The target is a stress responsive protein from Bacteroidota: MIRHIVMFKLKQEYSAEEKAKYAAEIKEKLVMLPAKIPVIKKYEVGLDVLQTDRSYDIVLIAEFEDIKALDKYTVHPDHQEAVVLIRKHRNEIAVLDYKF

The starting antibody Fv, with heavy (HC) and light (LC) chains each numbered sequentially: VH: EVQLQESGPSLVKPSQTLSLTCSVTGDSKNSYYWSWIRKFPGNKLEYMGYILYSGVAVYHPSLKSRISITRDTSKNQHYLQLSSVTTEDTATYYCANDQGDYWGEGTLVTVSA VL: DIVLTQSPATLSVTPGDSVSLSCRASQSVKSYLHWYQQKSHESPRLLIKYDDELNSGIPSRFSGSGSGTDFTLSINSVETEDFGMYFCQQDLGFPFTFGGGTKLEIK

Every structure and binding outcome here is a computational prediction, and none comes from an assay.

If the binder takes Y to D at HC position 50 and Y to K at LC position 50, its complex is predicted to form far less readily. In the starting design, HC Y50 hydrogen-bonds to target Q80 and LC Y50 lies against target K88. The candidate cannot be placed reliably. Lysine facing lysine is a plausible problem, but either swap could be responsible, and the start remains the incumbent.

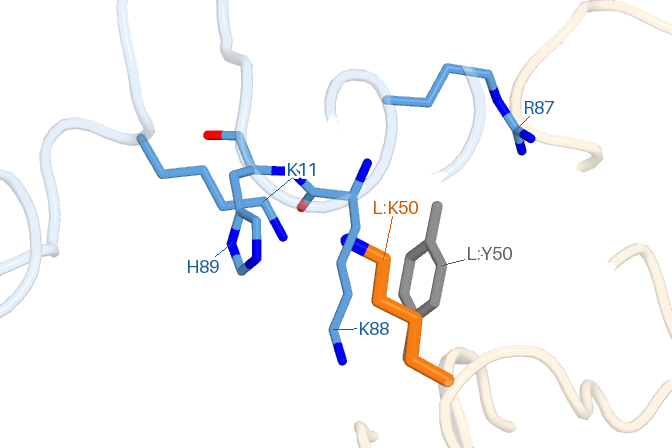
Y to K at LC position 50, overlaid on the earlier pose near target K88, with the old side chain gray, the new one orange and target residues blue. The close-ups each come from a single predicted structure, whose polar contacts are dashed; the text counts only contacts that most of the models share.

Against the incumbent, Y to D at LC position 32 comes out worse in predicted binding. The tyrosine covers target V84 and K88, whereas aspartate only grazes V84. An acid near a lysine sounds attractive, but no salt bridge appears to offset the lost packing.

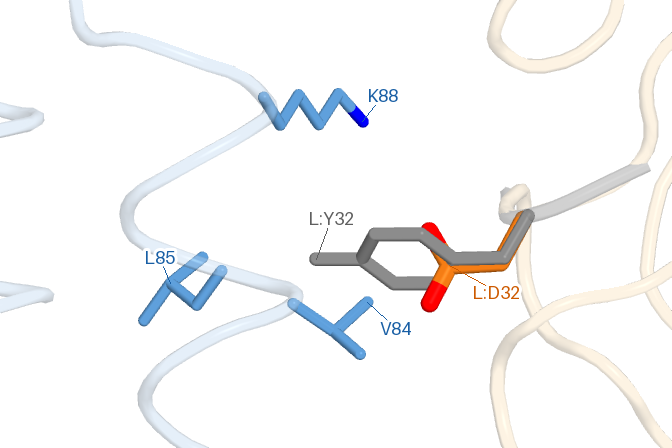
Y to D at LC position 32, beside target V84, L85 and K88.

With Y to Q at LC position 50, computed affinity declines sharply relative to the incumbent. No dependable pose emerges. Glutamine adds no charge, so the likely cost is the ring itself, which offers a flat surface to the long aliphatic stem of target K88.

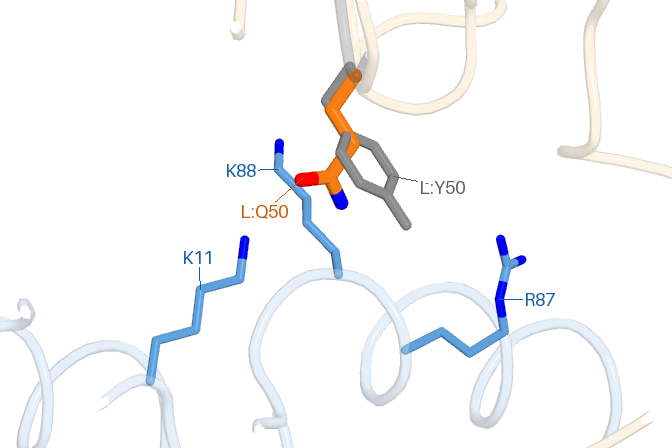
Y to Q at LC position 50, overlaid on the earlier pose near target K11, R87 and K88.

For Y to A at HC position 32 with D to E at LC position 91, the prediction is impaired binding. In the incumbent, HC Y32 rests on target V83 and I93, and LC D91 forms a salt bridge with target R87. Alanine gives up hydrophobic bulk, while glutamate holds the same charge farther out. With the new pose uncertain, their effects cannot be separated.

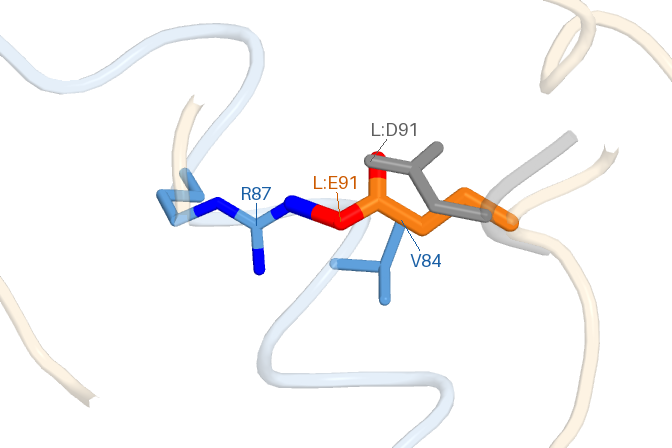
D to E at LC position 91, with target V84 and R87.

Swap Y to L at HC position 53, and the complex is expected to form much less readily. The tyrosine sits against V95 on a target strand, and the leucine candidate has no trustworthy placement. Being hydrophobic is apparently not enough here; the ring's reach or its hydroxyl may matter.

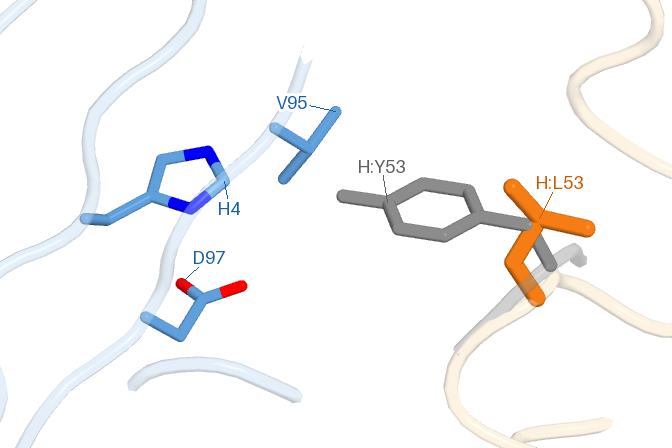
Y to L at HC position 53, with target H4, V95 and D97.

Pairing L to D at HC position 52 with D to S at HC position 98 gives far worse predicted binding than the incumbent. HC L52 touches target T74, while HC D98 lies against target R87 and pairs with R90. The candidate's geometry is unresolved, but chemically it puts a charge at a packing site and takes one from a salt bridge. Either could hurt.

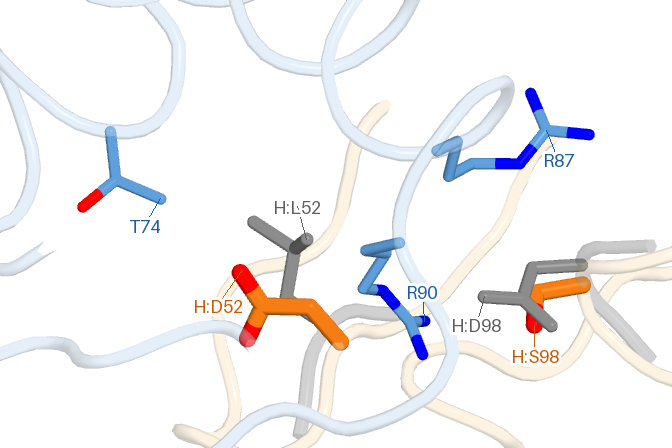
L to D at HC position 52 and D to S at HC position 98, overlaid on the earlier pose near target T74, R87 and R90.

With D to T at HC position 98 alone, modelled affinity falls steeply. There is no reliable pose to inspect, but neutral threonine cannot replace the salt bridge to target R90. That suggests the carboxylate matters, and its loss could also account for the serine candidate.

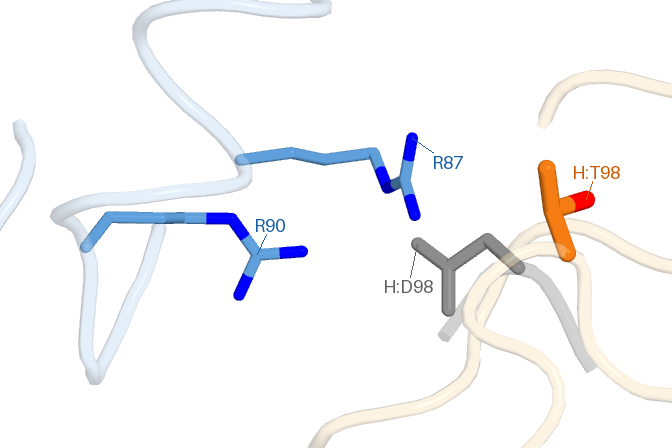
D to T at HC position 98, overlaid on the earlier pose near target R87 and R90.

The prediction for Y to R at LC position 50 is severely impaired binding. The ring against target K88 gives way to a cation in an already basic neighbourhood, and no convincing placement results. Repulsion may contribute, though the result with neutral glutamine points to losing tyrosine as the common cause.

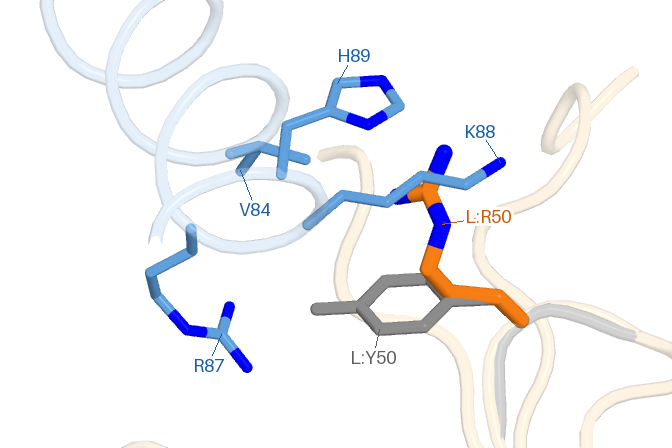
Y to R at LC position 50, overlaid on the earlier pose near target R87 and K88.

If the binder takes K to S at HC position 29 and S to N at HC position 54, the complex is predicted to form more readily. Neither old residue holds a steady target contact. Now HC S29 just brushes target I93, HC N54 hydrogen-bonds to target D71 and T74, and neighbouring HC Y53 gains a hydrogen bond to target H4. The longer amide reaching the helix is an appealing explanation, but neither swap is tested alone. Both carry forward in the new incumbent.

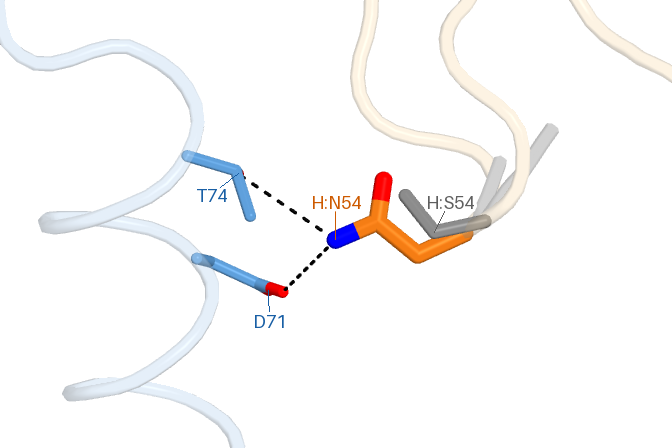
S to N at HC position 54, with target D71 and T74.

Against this incumbent, D to S at HC position 98 plus Y to D at LC position 32 is far worse in computed binding. The swaps remove the acid paired with target R90 and the ring over target V84 and K88. The pose is uncertain, but the result agrees with the earlier losses at both positions.

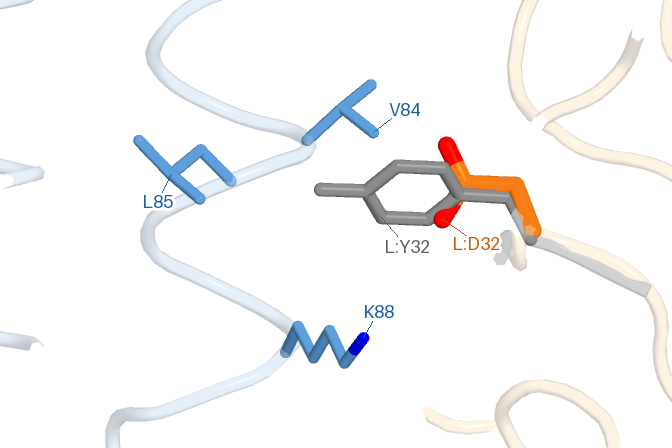
Y to D at LC position 32, overlaid on the earlier pose near target V84, L85 and K88.

With Y to N at HC position 32 and Y to R at LC position 50, predicted affinity drops a long way. The incumbent's HC ring meets target V83 and I93, and its LC ring meets target K88; the new contacts cannot be read with confidence. Since the arginine is already damaging alone, this says little about the asparagine.

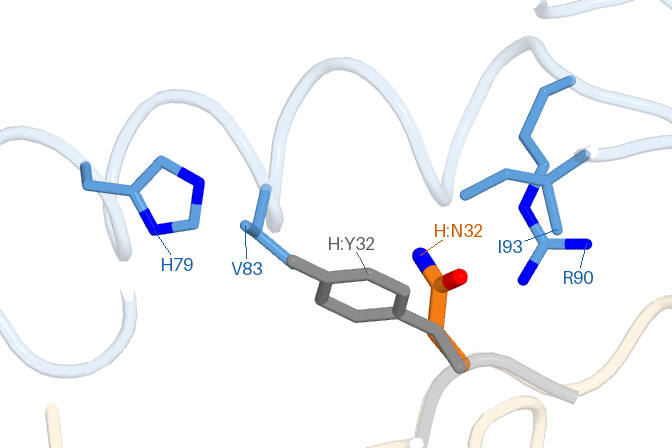
Y to N at HC position 32, overlaid on the earlier pose near target V83 and I93.

For N to G at HC position 30, the model returns weaker binding. Glycine keeps the backbone hydrogen bond to target R90, but loses asparagine's contact with target E92 and its hydrogen bond to the backbone of target I93. The bond from HC N54 to target D71 also disappears. The side chain at position 30 seems to help fasten this loop to the target strand.

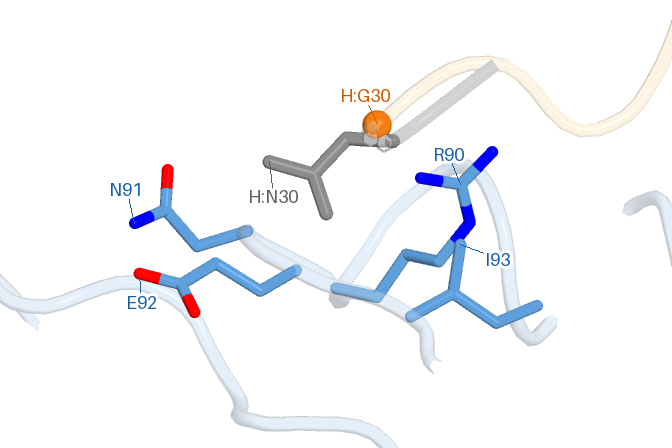
N to G at HC position 30, with target R90, N91, E92 and I93.

Swap Y to F at LC position 32, and the complex is expected to form less readily. Phenylalanine still meets target V84 and K88 and even adds L85, while elsewhere HC N54 loses its bond to target D71. The local contacts do not explain the decline, as the missing hydroxyl has no identified hydrogen-bond partner on the target.

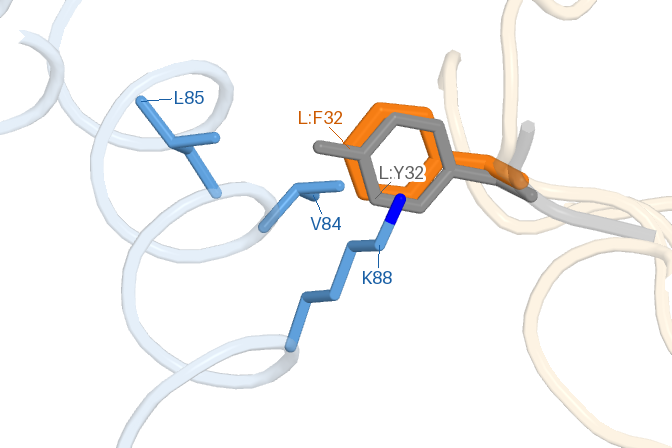
Y to F at LC position 32, with target V84, L85 and K88.

Combining Y to K at HC position 32 with N to L at HC position 54 comes out far worse in predicted binding. Lysine brings charge to where tyrosine covers target V83 and I93, and leucine cannot make asparagine's hydrogen bonds to target D71 and T74. Both are plausible liabilities, but they arrive together and the candidate has no credible pose.

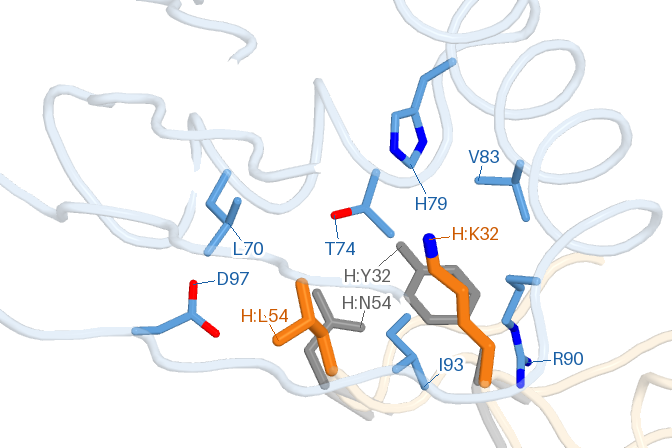
Y to K at HC position 32 and N to L at HC position 54, with target T74, V83 and I93.

With V to A at HC position 56, computed affinity improves greatly over the incumbent. Valine touches target D71 and V75; alanine keeps only D71, yet HC N54 now nestles against target T74. A like-charge approach between LC K49 and target K11 also goes away. Trimming the branched side chain may let the loop sit better on the helix. This candidate becomes the incumbent.

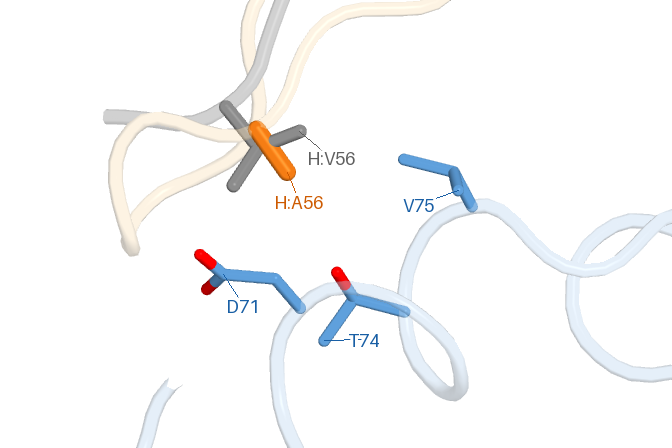
V to A at HC position 56, with target D71, T74 and V75.

For L to F at HC position 52 with F to L at LC position 96, the prediction is improved binding. HC L52 contacts target T74 and V75, whereas phenylalanine meets only T74, which HC A56 now reaches too. LC F96 skims target R87, and its replacement has no steady target contact. Two hydrogen bonds go: HC N54 to target D71, and a backbone bond between LC D91 and target R87. These contacts do not readily explain the gain or assign it to one swap. Both join the incumbent.

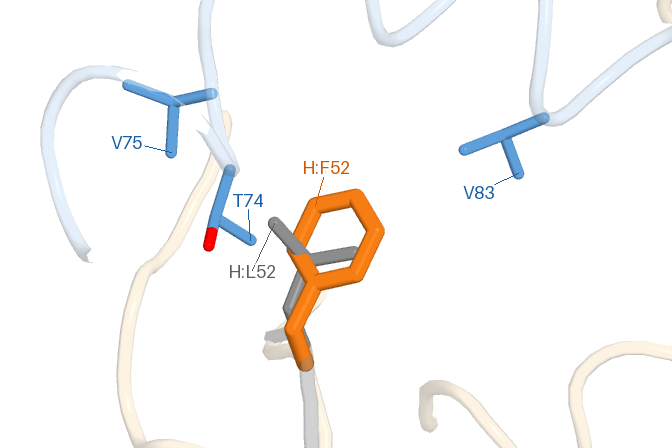
L to F at HC position 52, with target T74, V75 and V83.

If the binder takes Y to T at HC position 53 and V to Y at HC position 58, the complex is predicted to form far less readily. HC Y53 hydrogen-bonds to target H4 and D97 and leans on V95, and threonine keeps none of this. HC Y58 retains valine's contact with target Q80 but loses V75, while LC F94 gains contact with Q80. The earlier leucine result makes position 53 the likelier culprit, without clearing position 58.

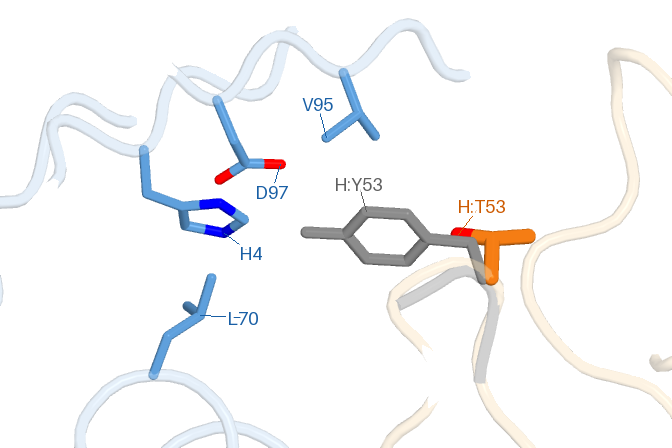
Y to T at HC position 53, with target H4, V95 and D97.

Against the incumbent, Y to K at HC position 53 with Y to R at LC position 50 is far worse in modelled binding. Flexible cations replace the ring serving target H4, V95 and D97 and the ring against target K88, which by now also hydrogen-bonds to that lysine's backbone. No secure pose emerges, so nothing shows the new lysine pairing with target D97.

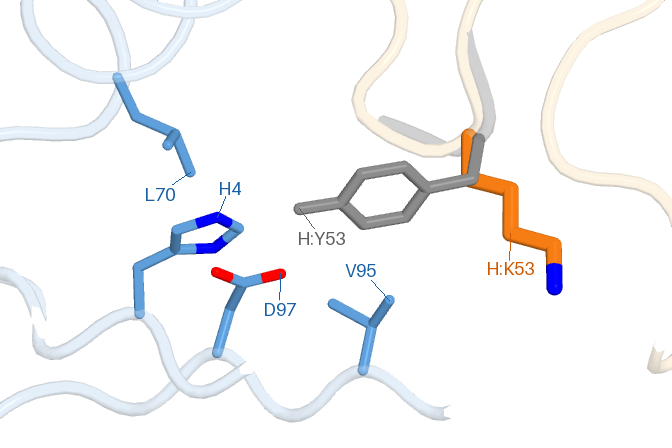
Y to K at HC position 53, overlaid on the earlier pose near target H4, V95 and D97.

The best design overall carries K to S at position 29, L to F at 52, S to N at 54 and V to A at 56 on HC, plus F to L at LC position 96. It is predicted to bind far better than the start, with a confidently modelled interface.

Its sequence: VH: EVQLQESGPSLVKPSQTLSLTCSVTGDSSNSYYWSWIRKFPGNKLEYMGYIFYNGAAVYHPSLKSRISITRDTSKNQHYLQLSSVTTEDTATYYCANDQGDYWGEGTLVTVSA VL: DIVLTQSPATLSVTPGDSVSLSCRASQSVKSYLHWYQQKSHESPRLLIKYDDELNSGIPSRFSGSGSGTDFTLSINSVETEDFGMYFCQQDLGFPLTFGGGTKLEIK

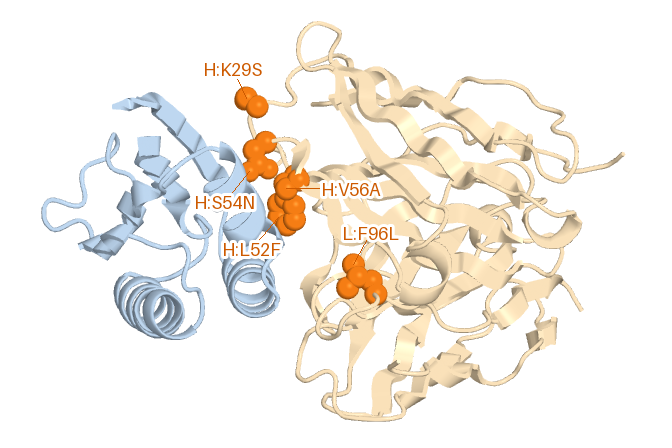
The final complex, with the target pale blue, the binder pale orange and side chains that differ from the start as orange spheres.

The predictions favor a binder that meets this target with tyrosines and well-placed acids. HC Y53 combines packing on target V95 with hydrogen bonds to H4 and D97, while LC Y32 and LC Y50 both lie against target K88; even phenylalanine falls short at LC position 32. HC Y32 covers target V83, I93 and V95, though it is only ever swapped alongside another residue. Among the acids, HC D98 pairs with target R90 and has the clearest support, with LC D91 meeting target R87 and the untested LC E53 meeting target K11.

Along the target strand, asparagine is preferred over glycine at HC position 30. Against target D71 and T74, the favored arrangement is a small side chain at HC position 56, asparagine at 54 and phenylalanine at 52, with only the alanine's benefit isolated. The predictions argue against replacing the interface tyrosines, neutralizing HC D98, putting a cation opposite target K88, or restoring valine's bulk at HC position 56.